Engineering a nanobody against the bacterial UPF0250 protein DSM104440_03682

Target sequence, possibly one domain of the protein: MQSPPDPSQSPLQFPTVFPIKVMGRREDGFAQVVSEITLKHAPDFHPETIEMRSSKNGRYISFTVTINAKSREQLDALYSELSKHPMVLMVL

Starting nanobody: QLQLVESGGGLVQAGGSMRLSCAASGTIDDYLMGWHRQAPGKQRELVAKIGNWKAEYDDSVKGRFTISRDNTKNTVYLQMNSLKVEDTAVYYCAAATVFDGDWPYWGQGTQVTVSS

Structure prediction before any mutation:
């Protein structure tokens, strides 16, 4: 959900269960980085709930982290830190 | 494969507003969505892109254009305000699932013409 006004979208109400897909190249430590950044911003996140998918050729990997999002500010901060990390190519 | 169809283009006077829509043939939840444009004789350029949380804009349209998405309707929008003659272009909806700079899915485009 984008925070700017969107006349076709309902306002997001917090707290809410919010899945975030984080994509990057297959590299050692990527899952740990995603988990650590997520825990920093969402301490109640359960790392055992991470879902993982790989591309057909195995060169790319995505993780879905699902958090109990408590505010727009929390999501903004989490997305920003994930997006800046060198291992991360895209955050949905 | 995902198919994208743009609508809402047309003729508008400078200073006016227009809203483009992009209907997808399937679920867009896992796609980065974007609007690109191509003016005559120019290279296609990214105008705006949006994930499930944040949007990013080309500097030339910041404050005037707003990208949004409605995943329940599999639709992406571009609200264009304060239009200028230089915004005249064919506007294309695009989608990506792998981040290496490629946009593998494109619509056929919709013409936007801004008259002075």
């Amino acid at each position: 959900m984008q925070s700017p006004p969107d006349p076709s979208q309902s306002p997001l109400q917090f707290p809410t269960v919010f899945p975030i897909k984080v994509m990057g190249r297959r590299e050692d430590g990527f899952a740990q980085v995603v988990s650590e950044i997520t825990l920093k911003h969402a301490p109640d996140f359960h790392p055992e709930t991470i879902e993982m998918r790989s591309s057909k050729n195995g060169r790319y990997i995505s993780f879905t982290v699902t958090i109990n999002a408590k505010s727009r500010e929390q999501l903004d901060a989490l997305y920003s830190e994930l997006s800046k990390h060198p291992m991360v190519l895209m955050v949905l | 494969q995902l198919q994208l169809v743009e609508s809402g283009g047309g003729l508008v006077q400078a200073g006016g507003s227009m809203r483009l829509s992009c209907a997808a043939s399937g679920t867009i939840d896992d796609y980065l969505m974007g609007w690109h444009r191509q003016a005559p004789g120019k290279q296609r350029e990214l105008v705006a892109k949006i994930g499930n949380w944040k949007a990013e804009y080309d500097d030339s349209v910041k404050g005037r254009f707003t990208i949004s998405r409605d995943n329940t309707k599999n639709t992406v929008y571009l609200q264009m305000n304060s239009l200028k003659v230089e915004d005249t272009a064919v506007y294309y909806c695009a989608a990506a699932t792998v981040f290496d700079g490629d946009w593998p899915y494109w619509g056929q485009g919709t013409q936007v013409t801004v008259s002075s």

The target site spans a helical patch (Arg72, Leu75, Asp76, Tyr79), hydrophobic strand residues (Phe18, Met23, Leu89, Met90, Leu92) and polar ones (Lys21, Arg53, Ser62). Initially, binder Trp53 in CDR2 lies against the helical patch, while binder Asp30 in CDR1 forms a salt bridge with target Lys21. Numbering is sequential along each chain, not by an antibody scheme. All structures and binding outcomes here are computed predictions, not measurements.

Round 1. In a word, the prediction for W53V in CDR2 with F99V in CDR3 is worse. Binder Trp53 packs against target Leu12, Phe18 and the helical patch, hydrogen bonding to Asp76, while binder Phe99 meets target Leu89. The variant cannot be placed reliably, perhaps because two valines offer much less surface than two aromatic side chains.

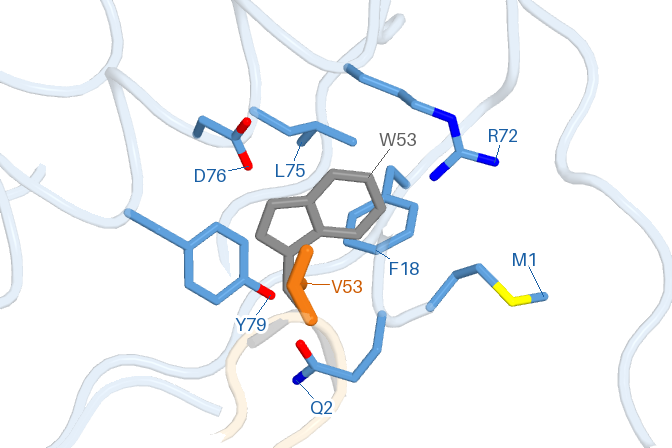
W53V overlaid on the earlier pose near target Phe18, Asp76 and Tyr79, with the old side chain gray, the new orange and target residues blue. Throughout, dashed lines are the polar contacts of just the one model drawn; the text counts only contacts that most of the models share.

Round 2. It would seem that G51A with N52S, both in CDR2, leaves predicted affinity far lower. Both original residues only graze target Leu92, and Asn52 also brushes target Phe18. No dependable pose emerges, and such light contacts do not explain the loss.

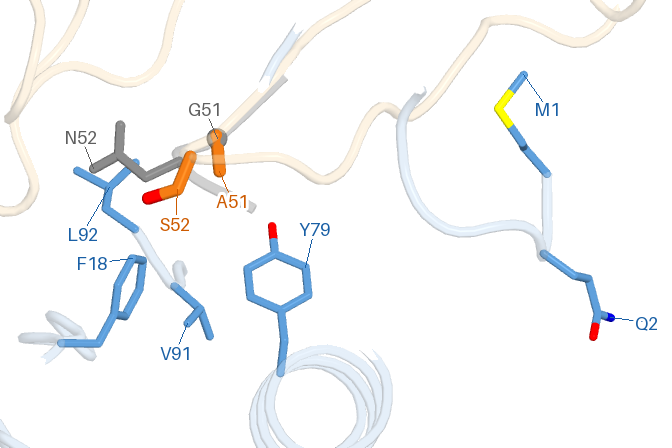
G51A and N52S near target Phe18, Tyr79, Val91 and Leu92.

Round 3. As for W53L alone, the nanobody is predicted to bind far more loosely. Its position on the target becomes uncertain. Leucine is hydrophobic but lacks tryptophan's broad ring and hydrogen bond donor, suggesting that the patch around target Asp76 needs one or both.

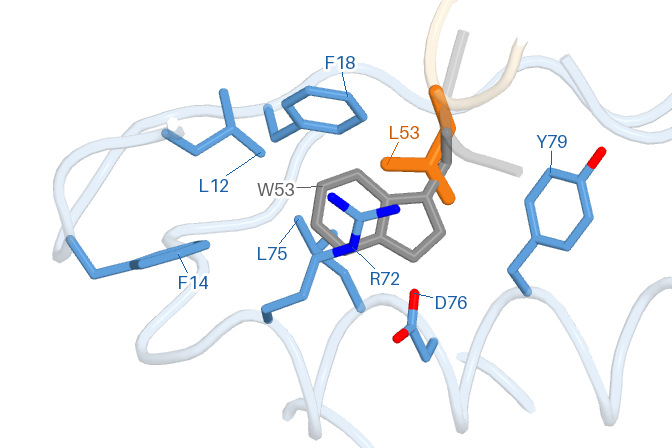
W53L among target Leu12, Phe18, Arg72, Leu75, Asp76 and Tyr79.

Round 4. The computed verdict on L32M in CDR1 with F99Y is better. Binder Met32 keeps target Met90 and adds Leu92. Binder residue 99 moves from target Leu89 to Arg53 and Ser62, polar neighbors that may suit tyrosine. Elsewhere, binder Val98 gains a backbone hydrogen bond to target Ser62 and packing against Met90, binder Asn52 settles against target Leu92, and binder Trp53 loses its packing on target Asp76. Both changes enter the current lead and share the credit.

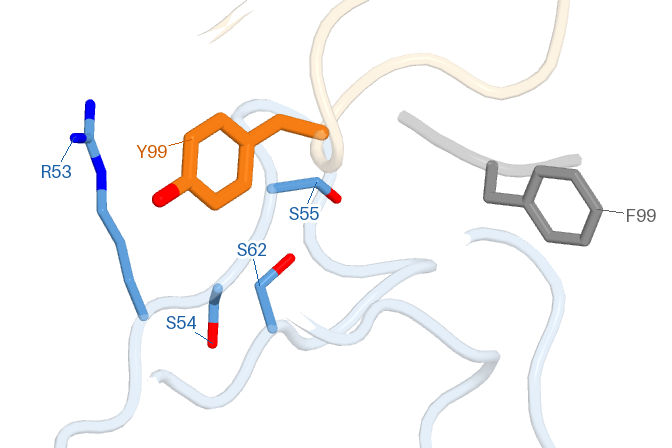
F99Y near target Arg53 and Ser62, with the old binder overlaid on the new pose.

Round 5. V98Y in CDR3 appears to lower modelled affinity. Valine contacts target Lys21, Met23, Ser62, Met90 and Leu92. Tyrosine loses the last two and the backbone hydrogen bond to Ser62, probably because its ring is too bulky to sit as closely against the strands.

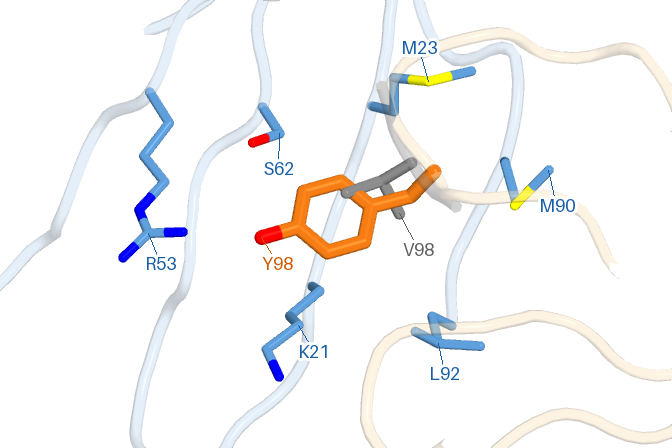
V98Y among target Lys21, Met23, Ser62, Met90 and Leu92.

Round 6. With N52L and the CDR3 change T97L, binding is expected to be far looser. In the current lead, Asn52 rests on target Leu92 and Thr97 skims target Met90. The variant has no trustworthy pose, so the cause remains unclear.

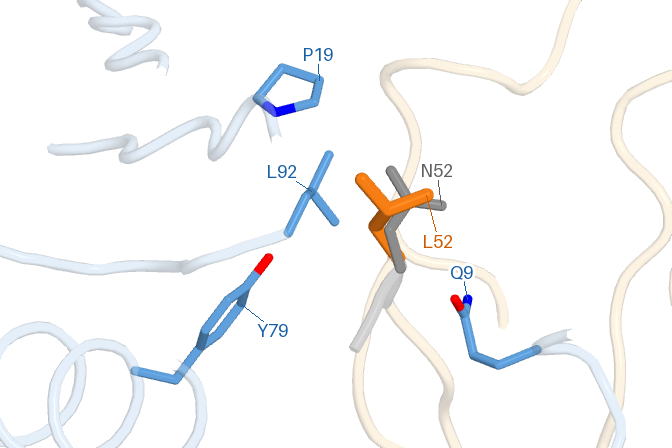
N52L near target Pro19, Tyr79 and Leu92.

Round 7. Summed up in a word, the prediction for N52V with K54L, both in CDR2, is better. Binder residue 52 still contacts target Leu92, and residue 54 target Tyr79. Nonpolar side chains may match these partners better, although neither change is tested alone. Both are carried forward.

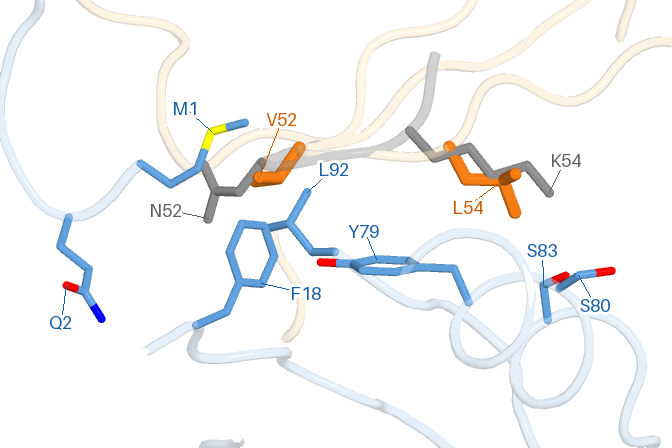
N52V and K54L near target Phe18, Tyr79, Ser83 and Leu92.

Round 8. T97I with V98M seems to leave computed affinity far lower. Binder Ile97 makes only glancing contacts. Met98 gives up target Lys21, Met90, Leu92 and the hydrogen bond to Ser62, reaching Ser55, Tyr60 and Ile61 instead. The pose shifts and binder Tyr99 loses both partners, suggesting that the larger pair unseats CDR3.

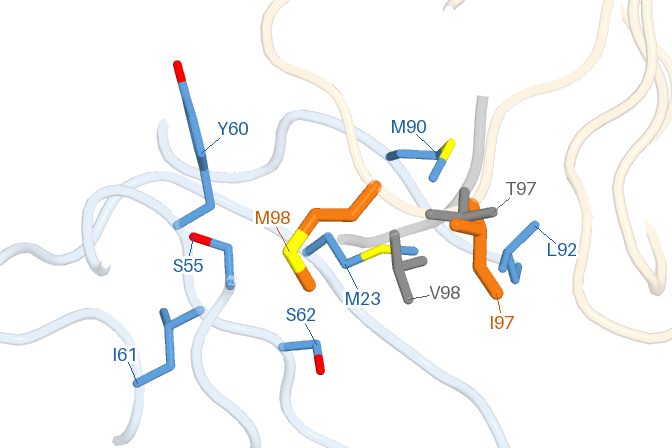
T97I and V98M near target Met23, Tyr60, Ser62 and Met90.

Round 9. In the case of G51K, predicted binding is far looser. Binder Gly51 hardly reaches target Leu92, and the lysine variant yields no reliable pose. Together with the alanine in round 2, this hints that CDR2 needs glycine's small size or backbone freedom here.

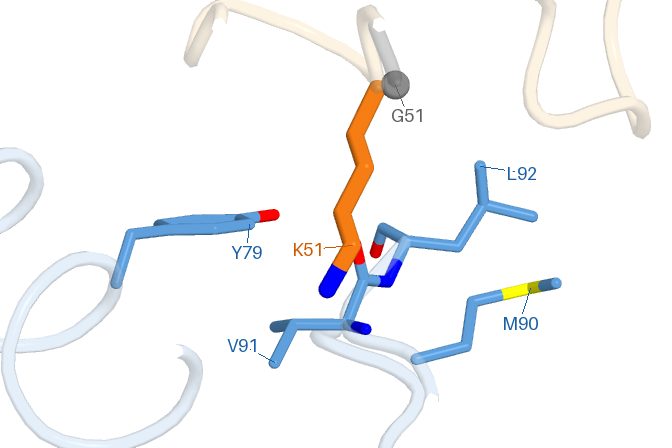
G51K overlaid on the earlier pose near target Met90, Val91 and Leu92.

Round 10. The modelled verdict on M32I with V52D is far worse. Both new residues contact target Leu92, and Ile32 retains target Met90, but the pose moves. Binder Val98 loses Met90 as binder Trp103 gains it, and binder Lys49 hydrogen bonds to the backbone of target Leu89. Placing a charge against leucine is plausibly costly, though the isoleucine may contribute.

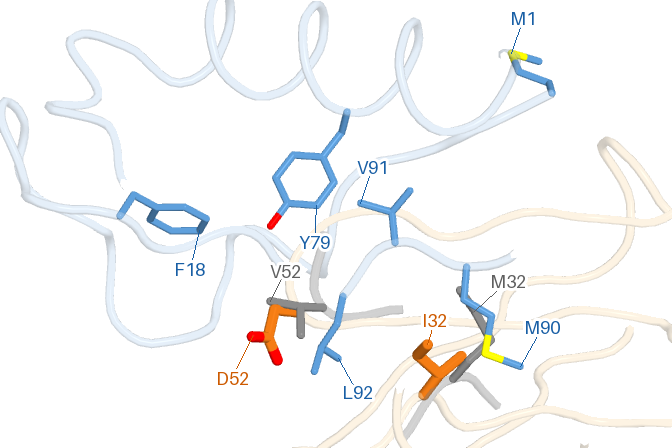
M32I and V52D near target Phe18, Met90 and Leu92.

Round 11. It would seem that V52Y with V98I lowers predicted affinity. Both positions keep their packing partners, but binder Ile98 lacks the backbone hydrogen bond to target Ser62, and binder Tyr99 trades that serine for target Ser55. Added bulk at either position may disturb the fit.

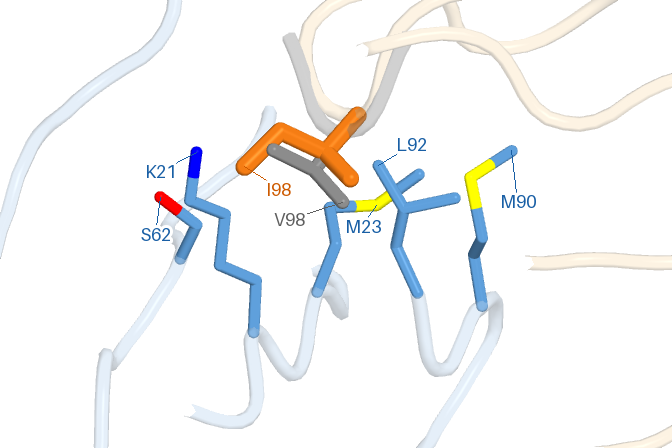
V98I among target Lys21, Met23, Ser62, Met90 and Leu92.

Round 12. As for Y99L, the nanobody is predicted to bind more tightly. Tyrosine contacts target Arg53 and Ser62, whereas leucine lies along target Arg53, Ser54 and Ser55. The pose adjusts, and binder Val98 loses target Met23. Leucine may fit this stretch better than a ring does, and the hydroxyl appears dispensable. The change joins the current lead.

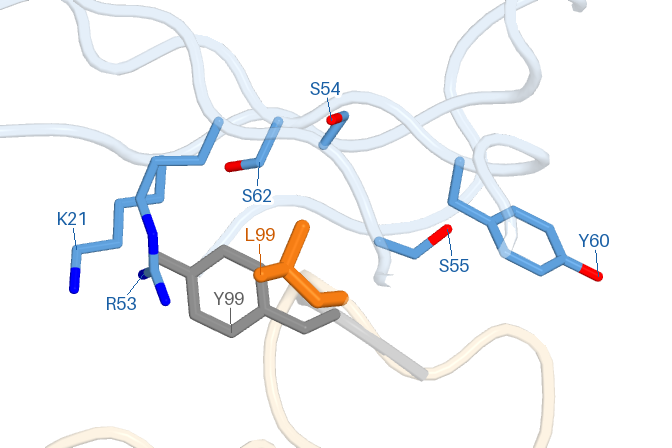
Y99L beside target Arg53, Ser54, Ser55 and Ser62.

Round 13. In a word, L54F is computed to be worse. Phenylalanine keeps leucine's contact with target Tyr79 and adds target Met1. The contacts do not explain the decline, but they show that an extra partner need not help.

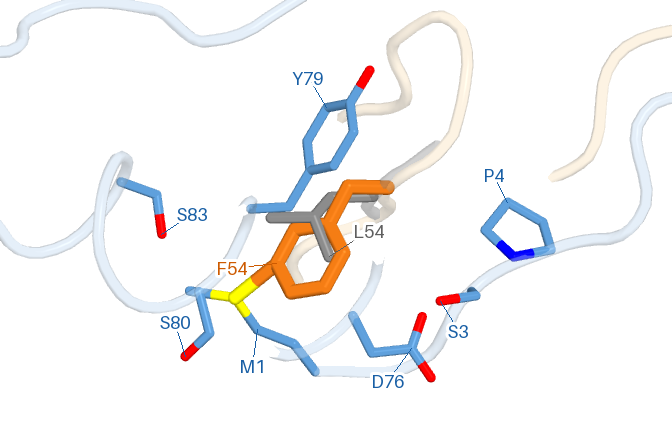
L54F near target Met1, Tyr79 and Ser83.

Round 14. L54Q appears to leave predicted affinity about where it was. Glutamine still rests against target Tyr79 and adds a hydrogen bond to target Ser83, which may only repay the cost of removing water from its amide. The current lead keeps Leu54.

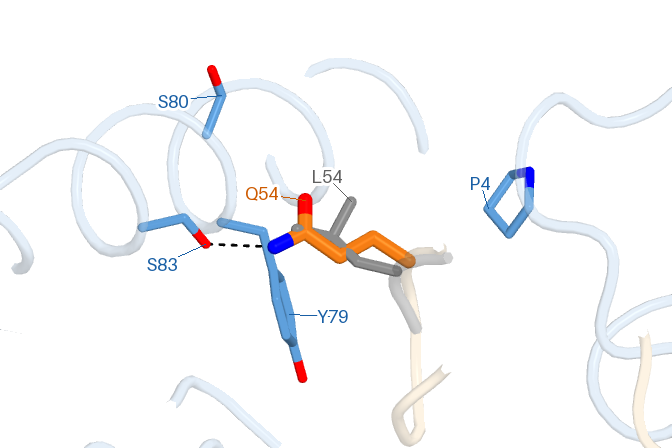
L54Q near target Pro4, Tyr79, Ser80 and Ser83.

Round 15. With G101I in CDR3, modelled binding is looser. Glycine lightly brushes target Met23 and Tyr60. Isoleucine packs against target Met23 and Met90, and binder Val98 regains Met23. Since packing increases, the penalty may lie in the loop's loss of glycine flexibility.

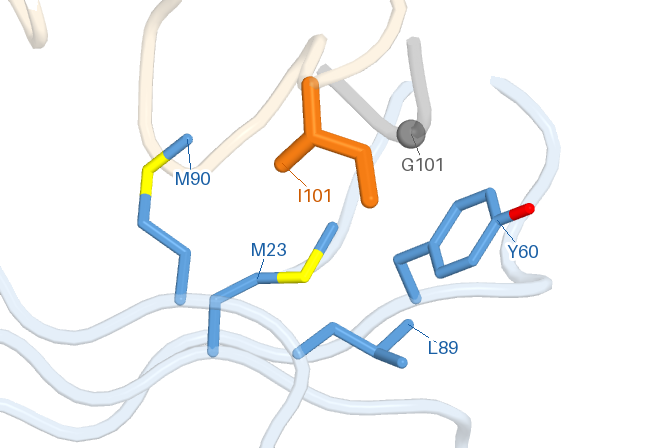
G101I near target Met23, Tyr60, Leu89 and Met90.

Round 16. The predicted verdict on V52Y with L99W is far worse. Binder Val52 by now contacts target Phe18 and Leu92, and tyrosine keeps only Phe18. Binder Trp99 adds target Ser62 to leucine's partners, but the pose shifts and binder Val98 loses target Lys21 and Ser62. The large rings may displace the loops.

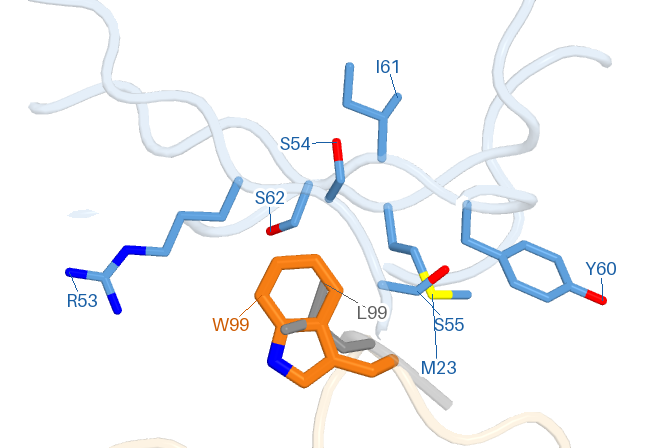
L99W beside target Arg53, Ser54, Ser55 and Ser62.

Round 17. L54H with G101R would seem to lower computed affinity. Binder His54 keeps target Tyr79, and binder Leu99 gains target Ser62. Binder Arg101 packs against target Tyr60 and Leu89 but approaches target Arg25. Repulsion between these positive charges is a plausible cause, though the histidine's effect cannot be separated.

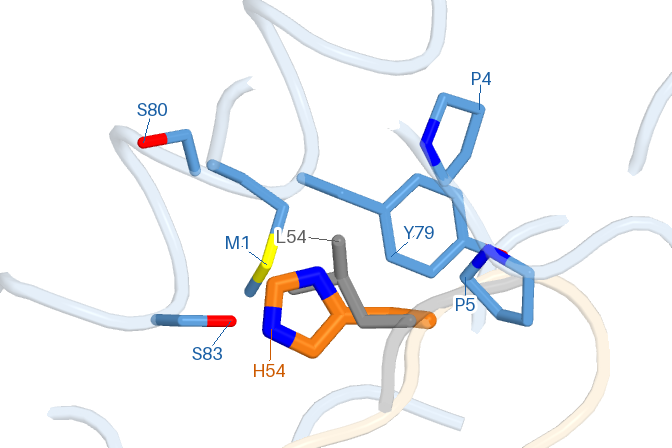
L54H near target Pro4, Tyr79 and Ser83.

The best design is that of round 12, which carries L32M, N52V, K54L and F99L relative to the start. It is predicted to bind far better than the starting nanobody, with a confidently modelled interface.

Final sequence: QLQLVESGGGLVQAGGSMRLSCAASGTIDDYMMGWHRQAPGKQRELVAKIGVWLAEYDDSVKGRFTISRDNTKNTVYLQMNSLKVEDTAVYYCAAATVLDGDWPYWGQGTQVTVSS

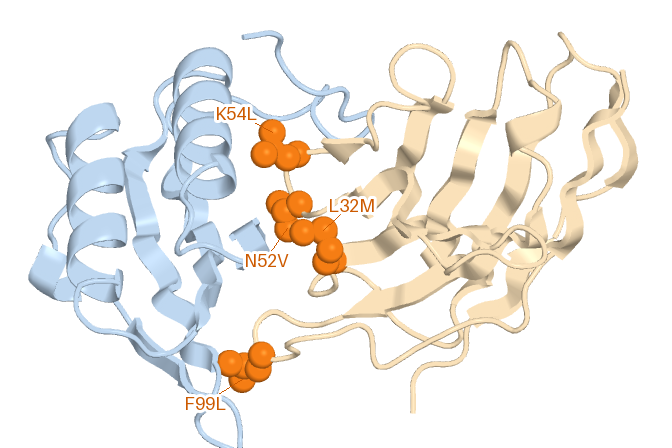
The final complex, with the target pale blue, the binder pale orange and side chains that differ from the start as orange spheres.

The predictions favor a binder anchored by Trp53, which packs against target Leu12, Phe18, Arg72, Leu75 and Tyr79 and hydrogen bonds to Asp76. Beside it, they favor compact, nonpolar Val52 against target Phe18 and Leu92, and leucine or glutamine at binder position 54 against target Tyr79. Binder Met32 covers target Met90, though its benefit, like that of Val52, is seen only in a pair. In CDR3, they favor small Val98 against target Lys21, Ser62, Met90 and Leu92, and aliphatic Leu99 along target residues 53 to 55. Framework Ser68 adds a contact with target Pro7.

On the binder, the predictions argue against shrinking Trp53, replacing Gly51 or Gly101, enlarging Val98, or putting a ring at position 54. Less certainly, because the evidence comes from paired changes, they also disfavor bulk or negative charge at 52, larger hydrophobic residues at 97, and tryptophan at 99.